A nanobody against an axolotl phospholipase A2 inhibitor-like protein

The target is phospholipase A2 inhibitor 25 kDa subunit-like isoform X1, from Ambystoma mexicanum.

Target sequence: MLAVLGGQHRRRDEHRPPNHGGPSLSGYSLKCQKCTSDTDSSCTGPSETCAASDNVCVSTYSGYIGSTEVQRSCGKSNICNVAYSLTTLMLPIERSFTCCNIGNCTPATPVLATINDRANGHTCDSCFSILSMAMTCETDMTSACAGQQTTCFNYVETKSEGNSIMSGCATQSACGLSYGNVTITCSKSDAGKDPNGGAHLQQSHLFLFFAGILLLCLS

Starting nanobody, numbered sequentially rather than by an antibody scheme: QVQLVESGGGLVQPGGSLRLSCVASGFISSASILNWFRQAPGKEREFVAGVLRLGNYTYYADSVKGRFTVSRDDAKNTVYLQMNSLKPEDTGVYYCKRSYLLLDDPLWGQGTQVTVSS

Predicted structure:
């Protein structure tokens, strides 16, 4: 098997066999920045050498009421240009991914959808758990789904110290995603009933609005 | 640079109470999770209790549920752990950790010693 580690093992003569699909020319390994920020729309950090299966550099944006987060890392191209929306524990979350595939490139700043907190009549059980040995968590509450969130999701990030798990409402675009150590699966939502009732549509909207204002003041 | 500083540990008899504090010395995002962990000698750190600041959602390890309560004072940039009905197995160094719902960028405090001994 070819040894492509170390980034300098392109052999013109002996390793021009049928192409096996290496992702990088610079020693057959892609390098990408690894960084996070919860205050800016970009971040910088040291480069990491990507695993052989990772063929893009990724910028991941997460939007909450009153704050945003960005992360940059290696990743797989199946996540590129994906955007999805979640509601868990009554908290709306928007996510968007952008990619580029040249060593040490900076993926374009993704555009996050505006948070839509208008209940749409679907509901899903929701929960949150960390350091879990399970793949699901116990339901803590029912979330009212908003906007285009017409399915229920289960989100698992596997970690050596124990899994991070959450569930709730999602847009269909989240379903079936698998990236890094994350797997998102979906199931049918309960339709035709707003868990907050008709009056709570106004209360939920007002509550999220005030929570957003409070978060902005705290930040 | 944000720093987390724990305080309030000490020696207490079984059945007693202590209140731990974790003070952050800078900006803490509203999307932050503030967790308490503990570590007994010779063991790995284990989760105790936490709060997701957005929505003030609290959660607890089974071993402490009903005995420990997490609370916060955002004006003081502080998270508390009220520990009641303490048992010898609660002995250890208690650490405050800031993490995020979706980012993997943890920040740890230095820890405060809790000793529950008859």
């Amino acid at each position: 098997m070819l040894a492509v580690l170390g980034g300098q093992h392109r052999r013109r003569d002996e390793h021009r066999p049928p192409n096996h699909g290496g992702p990088s020319l610079s020693g057959y390994s892609l390098k990408c920045q690894k960084c996070t920020s919860d205050t800016d729309s970009s971040c910088t950090g040291p480069s990491e050498t990507c695993a052989a299966s990772d063929n893009v550099c990724v910028s991941t944006y997460s939007g909450y009421i009153g704050s945003t987060e960005v992360q940059r890392s290696c990743g797989k191209s199946n996540i590129c240009n994906v955007a999805y929306s979640l509601t868990t524990l009554m908290l709306p979350i928007e996510r968007s991914f952008t990619c580029c595939n040249i060593g040490n490139c900076t993926p374009a700043t993704p555009v996050l959808a505006t948070i839509n907190d208008r209940a749409n009549g679907h509901t899903c059980d929701s929960c949150f758990s960390i350091l879990s040995m399970a793949m699901t968590c116990e339901t803590d509450m029912t979330s009212a789904c908003a906007g285009q969130q017409t399915t229920c999701f289960n989100y698992v990030e596997t970690k050596s110290e124990g899994n991070s798990i959450m569930s709730g409402c999602a847009t269909q675009s989240a379903c079936g995603l698998s990236y890094g150590n994350v797997t998102i699966t979906c199931s049918k939502s309960d339709a035709g009933k707003d868990p907050n009732g008709g009056a709570h549509l106004q209360q939920s909207h007002l509550f999220l609005f005030f929570a957003g204002i409070l978060l902005l003041c705290l930040s | 640079q944000v720093q987390l500083v724990e305080s309030g540990g000490g020696l207490v008899q079984p059945g007693g109470s202590l209140r731990l504090s974790c003070v952050a010395s800078g900006f803490i995002s509203s999307a932050s999770i503030l967790n308490w962990f503990r570590q007994a000698p010779g063991k790995e750190r284990e989760f105790v209790a936490g709060v997701l600041r957005l929505g003030n959602y609290t959660y607890y390890a089974d071993s402490v549920k009903g005995r420990f309560t997490v609370s916060r004072d955002d004006a003081k940039n502080t998270v508390y752990l009220q520990m009641n009905s303490l048992k010898p197995e609660d002995t250890g160094v208690y650490y405050c950790k800031r993490s995020y719902l979706l980012l993997d960028d943890p920040l740890w405090g230095q820890g405060t010693q809790v000793t529950v001994s008859s």

Every structure and binding outcome described here is computed, not measured.

The first trial puts lysine in place of Ser29 and isoleucine in place of Ser30, in the binder's CDR1. Ser29 rests against target Asp38, and Ser30 hydrogen-bonds to target Ser67. Predicted engagement of the target persists about unchanged, so the starting design remains the baseline. Lys29 bonds to the target backbone at Asp38 and Thr68, while Ile30 finds no steady partner, so gain and loss may cancel.

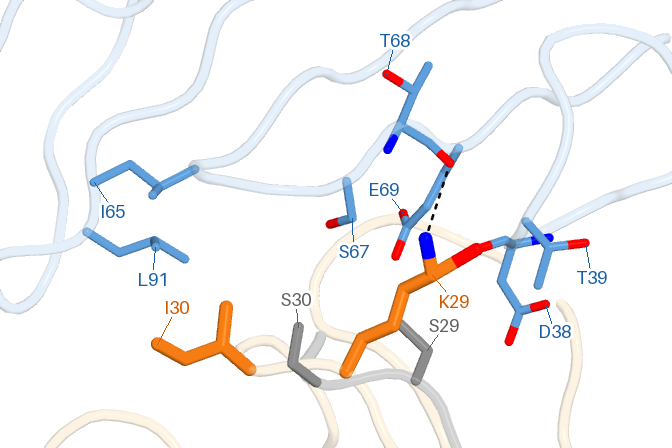
Lys29 and Ile30 near target Asp38, Ser67 and Thr68, with old side chains gray, new ones orange and target residues blue. These views use one predicted model apiece and draw its polar contacts as dashes; the description keeps to bonds found in a majority of the models.

Next come valine in place of Tyr57 and methionine in place of Tyr59 in CDR2, with glutamine in place of Leu102 in CDR3. The tyrosines cover target Leu89, Phe128, Ile130 and Asp140, and Leu102 meets target Tyr64, Arg95, Tyr155 and Met166. Here's what this does to the binder: it sharply lowers predicted affinity. No reliable pose emerges, perhaps because so much hydrophobic contact goes at once.

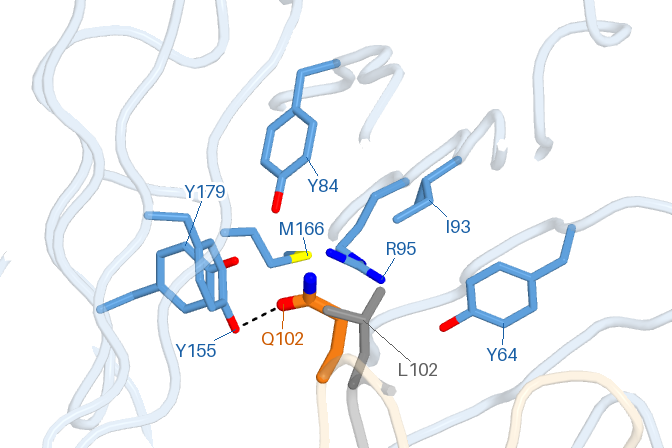
Glutamine in place of Leu102, with target Tyr64, Arg95, Tyr155 and Met166.

Trial 3 puts glycine in place of Ala31, which touches target Tyr64, and phenylalanine in place of CDR3's Pro106, which has no steady contact. Under these changes the interface is predicted to become stronger, and both enter the baseline. Gly31 only grazes target Tyr64 and Glu69, and Phe106 brushes target Arg10. The pose shifts, bringing binder Ser29 against target Glu69 and binder Ser30 against target Tyr64 and Ser67. That reseating may be the benefit, though neither change can be credited alone.

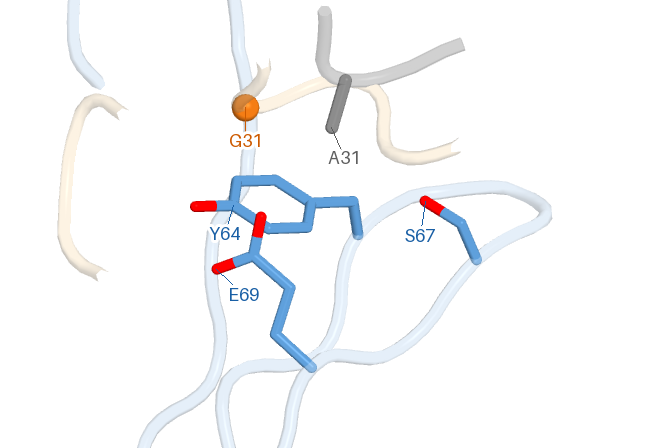
Glycine in place of Ala31, with target Tyr64, Ser67 and Glu69.

Trial 4 has isoleucine in place of Arg53 and alanine in place of Leu54 in CDR2, plus glycine in place of Ser99 in CDR3. Only Leu54 steadily touches the target, at Leu91. The predicted affinity exceeds the baseline's, and all three are carried forward. Ala54 keeps that contact, Ile53 and Gly99 make none, and binder Arg98 gains a salt bridge to target Asp38. The effect may be indirect, through how the loops settle.

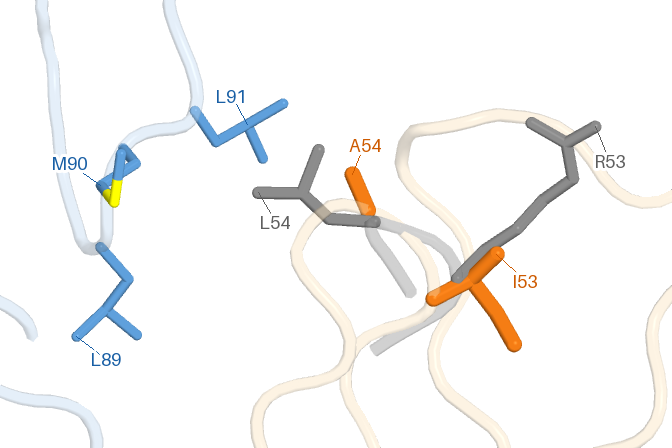
The changes to Ala54 and Ile53, with target Leu89, Met90 and Leu91.

Now take arginine in place of Tyr57, tryptophan in place of Leu102 and isoleucine in place of Leu103. Tyr57 lies on target Leu89 and Phe128 and hydrogen-bonds to Asp140. Leu102 sits among target Ile93, Arg95, Tyr155 and Met166, and Leu103 against target Thr36, Glu69 and Gln71. Modelled engagement wanes greatly. Arg57 forms a salt bridge with target Asp140 and Trp102 bonds to target Tyr64, but position 57 leaves target Phe128, and binder Asp104 and Asp105 lose their hydrogen bonds. The new polar contacts apparently cannot repay those losses.

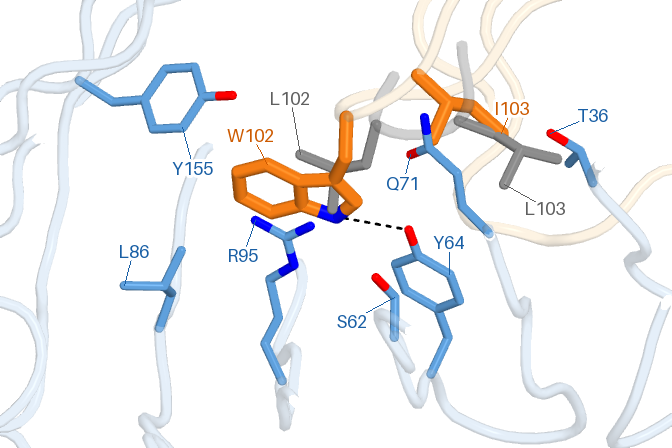
The changes to Trp102 and Ile103, with target Thr36, Tyr64, Gln71 and Arg95.

Trial 6 tries tryptophan in place of Tyr57, the partner of target Phe128 and Asp140, and asparagine in place of Tyr100, which lies against target Asp38 and Glu69. This lowers computed affinity a great deal. Trp57 reaches target Met141 but gives up Phe128 and the hydrogen bond to Asp140. Asn100 bonds only to target Glu69, and binder Asp105 ends up near target Asp38, where like charges probably repel.

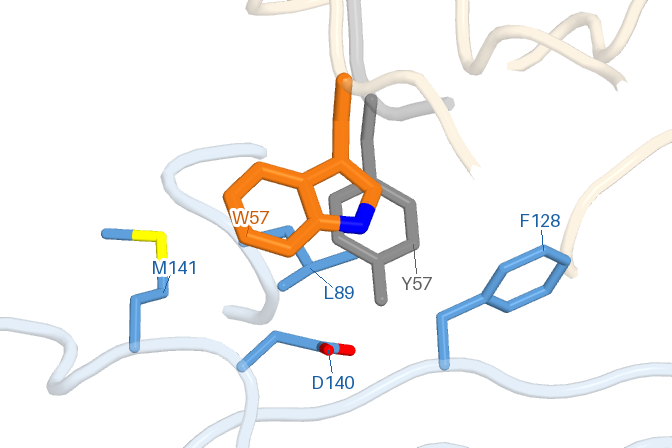
Tryptophan in place of Tyr57, with target Leu89, Phe128, Asp140 and Met141.

Within CDR3, trial 7 puts serine in place of Leu101, which touches target Phe128 and Met166, and tyrosine in place of Leu103, which touches target Thr36, Glu69 and Gln71. The interface is expected to become much weaker. The binder has no dependable placement; lost hydrophobic surface at 101 or added bulk at 103 could be responsible.

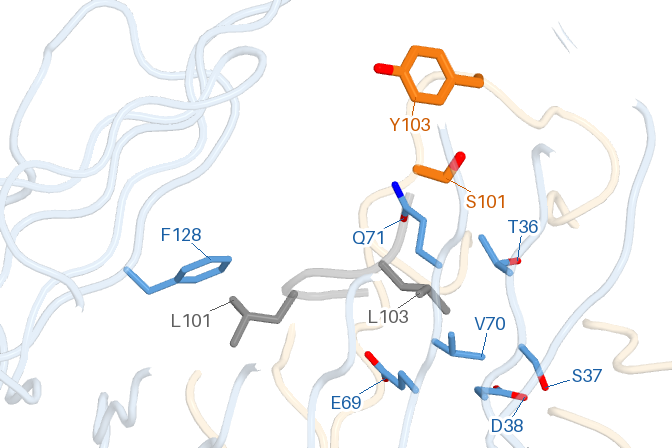
Tyr103 and Ser101 laid onto the baseline pose, with target Thr36, Glu69, Gln71 and Phe128.

Trial 8 uses methionine in place of Leu34 in CDR1 and serine in place of Asn56 in CDR2, neither in steady contact with the target. Predicted affinity about equals that of the baseline, which stays. The new side chains also lack partners, which probably explains the indifference, although binder Ile33 slips off target Phe128.

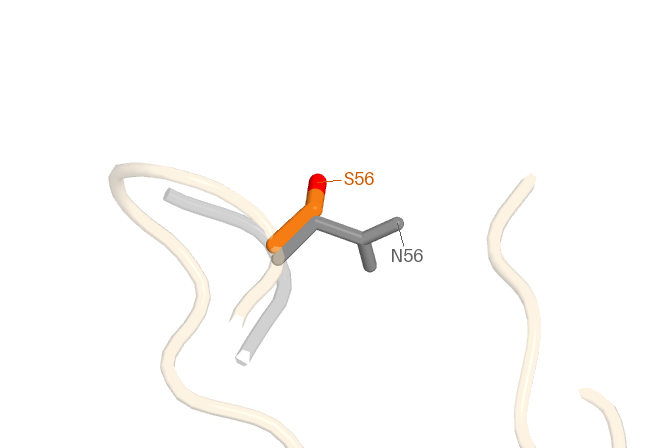
Serine in place of Asn56, with no target residue near enough to draw.

Trial 9 pairs valine in place of Tyr57 with lysine in place of Leu103, altering the contacts around target Phe128 and Gln71 respectively. Predicted engagement falls steeply. In a shifted pose, Val57 holds nothing steadily, Lys103 merely skims target Thr36, Glu157 and Lys159, and binder Arg98 loses its salt bridge. Valine seems too short for the tyrosine's job, and lysine may fit poorly despite the nearby acids.

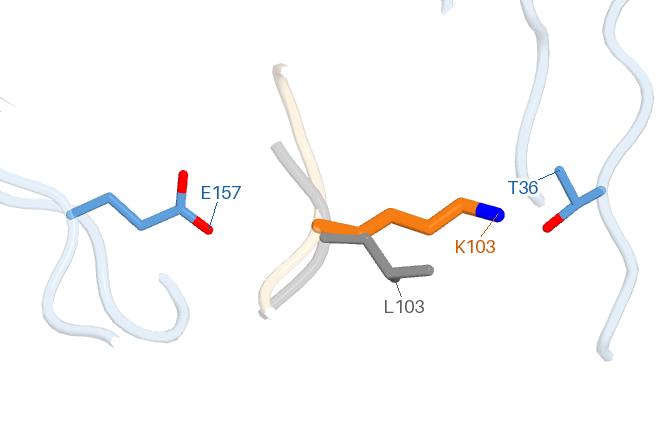
Lysine in place of Leu103 near target Thr36 and Glu157, with the old binder laid onto the new pose.

Then come leucine in place of Gly31, leucine in place of Tyr57 and asparagine in place of Leu103. Gly31 grazes target Tyr64 and Glu69, Tyr57 spans target Leu89, Phe128 and Asp140, and Leu103 meets target Thr36, Glu69 and Gln71. Together the changes greatly lower expected affinity. The pose moves, with Leu31 against target Tyr64 and Ile93. Leu57 loses target Asp140, Asn103 keeps only target Gln71, and binder Arg98's salt bridge breaks, which plausibly outweighs the added packing.

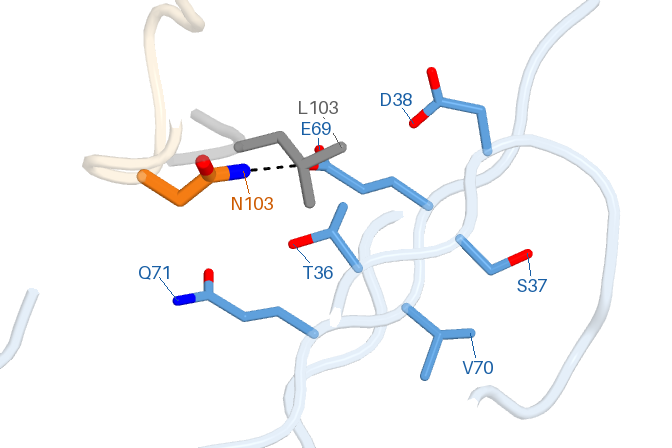
Asparagine in place of Leu103, with target Thr36, Glu69 and Gln71.

Trial 11 puts threonine in place of both Ala54 and Leu101, and asparagine in place of Asp104. Ala54 touches target Leu91, Leu101 touches target Phe128 and Met166, and the Asp104 backbone bonds to target Gln71. Under these changes the modelled interface becomes far weaker. No convincing pose is found, so a need for leucine's longer, greasy side chain at 101 is only a guess.

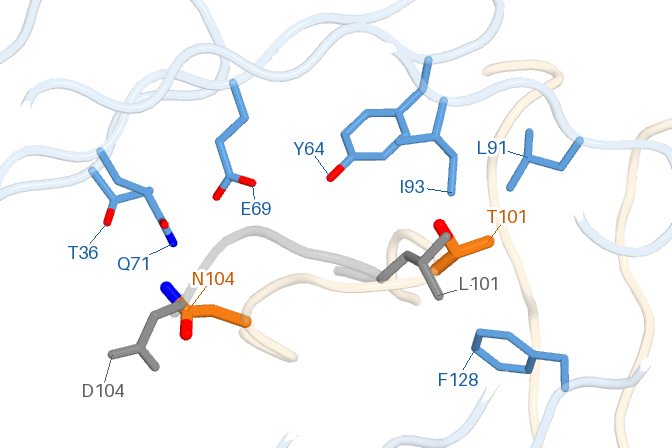
The changes to Thr101 and Asn104, with target Gln71, Leu91 and Phe128.

Trial 12 has phenylalanine in place of Tyr57, tyrosine in place of Leu101 and isoleucine in place of Leu102. Tyr57 bonds to target Asp140, and both leucines touch target Met166. Computed affinity trails the baseline's by a wide margin, with no trustworthy pose. All three replacements remain largely hydrophobic, suggesting that shape, or the hydroxyl at 57, matters too.

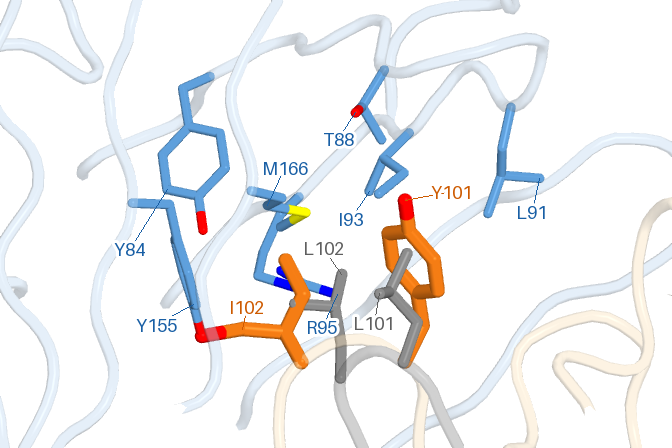
The changes to Ile102 and Tyr101, with target Ile93, Arg95, Tyr155 and Met166.

In CDR2, trial 13 puts tyrosine in place of Leu52, which leans on target Leu91, and glutamate in place of Tyr57, the partner of target Asp140. Predicted engagement drops heavily, and the binding geometry is uncertain. Glutamate could repel that aspartate, and a ring at 52 could crowd the target.

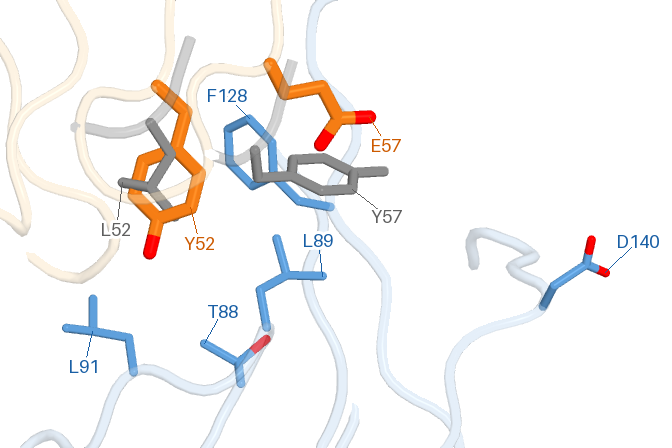
The changes to Glu57 and Tyr52, with target Leu89, Leu91, Phe128 and Asp140.

Trial 14 changes two residues that touch target Phe128, with valine in place of Ile33 and histidine in place of Tyr59. Here's what the pair does: it cuts predicted affinity severely. There is no well-defined pose to inspect, but smaller or more polar side chains may cover that ring less well.

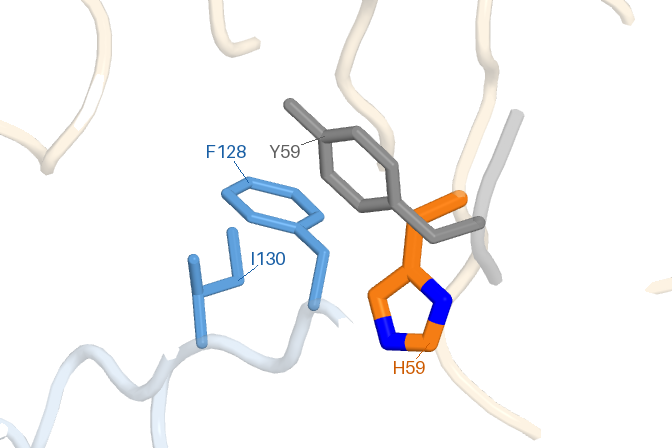
Histidine in place of Tyr59, with target Phe128 and Ile130.

Next are leucine in place of CDR1's Ile28, which has no steady partner, and arginine in place of Tyr100, which hydrogen-bonds to target Asp38 and touches Glu69. The interface is predicted to become weaker. Leu28 stays out of contact, while Arg100 forms salt bridges with both acids and binder Asp104 loses its backbone bond to target Gln71. The contacts don't fully explain the decline.

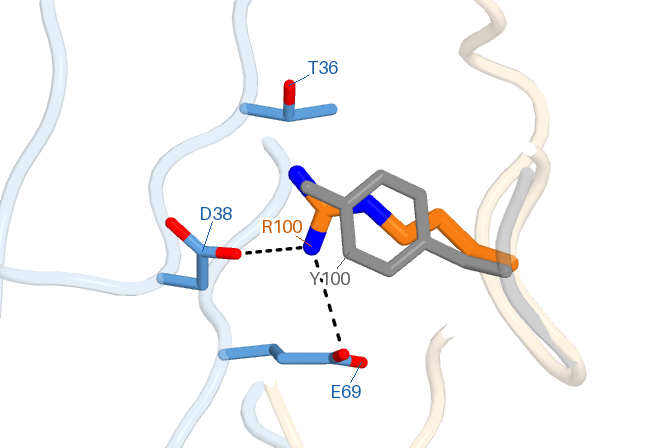
Arginine in place of Tyr100, with target Thr36, Asp38 and Glu69.

Trial 16 puts methionine in place of Tyr57 and valine in place of Tyr59, where both rings meet target Phe128. Expected affinity trails that of the baseline. Val59 keeps that contact, while Met57 lies on target Leu89 and Leu91 but leaves Phe128 and Asp140. Binder Arg98's salt bridge also goes. Hydrophobic contact alone seems an incomplete substitute for the tyrosines.

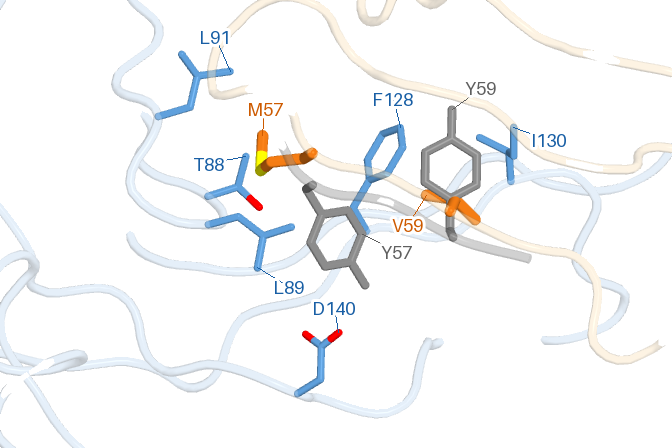
The changes to Met57 and Val59, with target Leu89, Leu91, Phe128 and Asp140.

Trial 17 combines asparagine in place of Arg98, the salt-bridge partner of target Asp38, with tryptophan in place of Leu102, which nestles by target Tyr155 and Met166. Modelled engagement wanes sharply, leaving no credible pose. The lost charge, the larger side chain or both may be the cause.

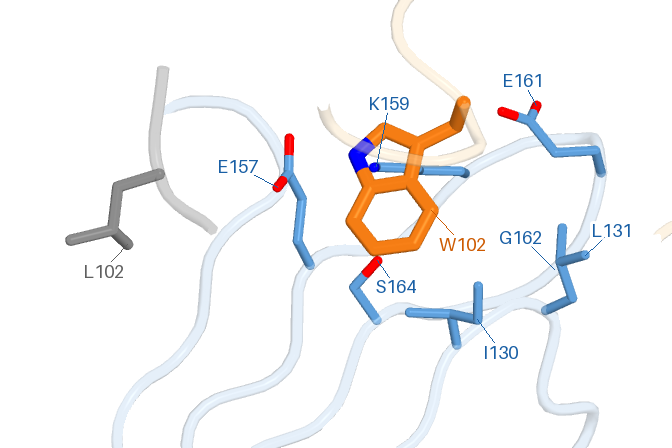
Tryptophan in place of Leu102, laid onto the baseline pose, with target Ile130, Leu131, Glu157 and Lys159.

Trial 18 puts asparagine in place of Gly31 and arginine in place of both Tyr100 and Leu101. Gly31 brushes target Tyr64 and Glu69, Tyr100 meets target Asp38 and Glu69, and Leu101 meets target Phe128 and Met166. The computed interface becomes much weaker. The binder cannot be placed reliably, though a charge at 101 would probably suit those hydrophobic partners poorly.

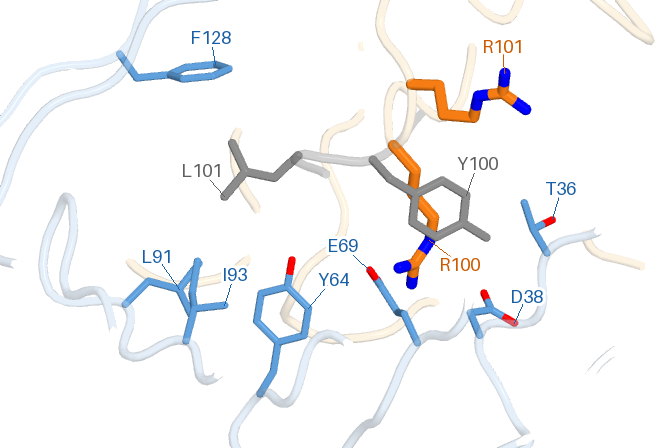
Arg100 and Arg101 laid onto the baseline pose, with target Asp38, Glu69 and Phe128.

The best design overall is that of trial 4, carrying Gly31, Ile53, Ala54, Gly99 and Phe106. It is predicted to bind far better than the starting nanobody, with a confidently modelled interface.

Its sequence: QVQLVESGGGLVQPGGSLRLSCVASGFISSGSILNWFRQAPGKEREFVAGVLIAGNYTYYADSVKGRFTVSRDDAKNTVYLQMNSLKPEDTGVYYCKRGYLLLDDFLWGQGTQVTVSS

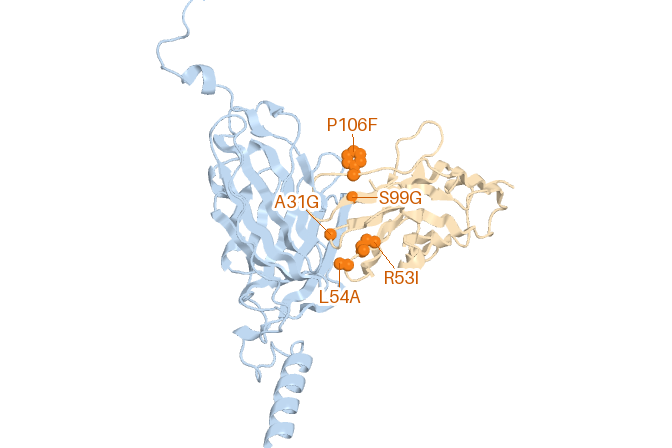
The whole final complex, with the target pale blue, the binder pale orange and side chains that differ from the start as orange spheres.

The predictions favor a binder that covers the target's hydrophobic surface with closely fitting side chains. Binder Ile33, Tyr57, Tyr59 and Leu101 gather around target Phe128, and binder Leu102 sits against target Ile93, Arg95, Tyr155 and Met166. Binder Leu52 and Ala54 cover target Leu91, while framework Phe37 and Phe47 meet target Leu131. At 57, tyrosine offers both a ring and a hydrogen bond to target Asp140, a combination of contacts that no modelled replacement reproduces.

Along the polar edge, they favor binder Arg98 and Tyr100 at target Asp38, and leucine at 103 against target Thr36, Glu69 and Gln71. Hydrogen bonds from binder Ser29, Ser30, Asp105 and the Asp104 backbone complete that side.

They disfavor variants that replace the tyrosines at 57, 59 and 100, or that bring polar, charged, bulkier or differently branched residues to the leucines at 101 to 103, even when new salt bridges appear. Since every trial combines changes, these preferences are inferences. The predicted gains come from leaving that core intact and changing its surroundings, in combinations that include small residues at 31, 54 and 99.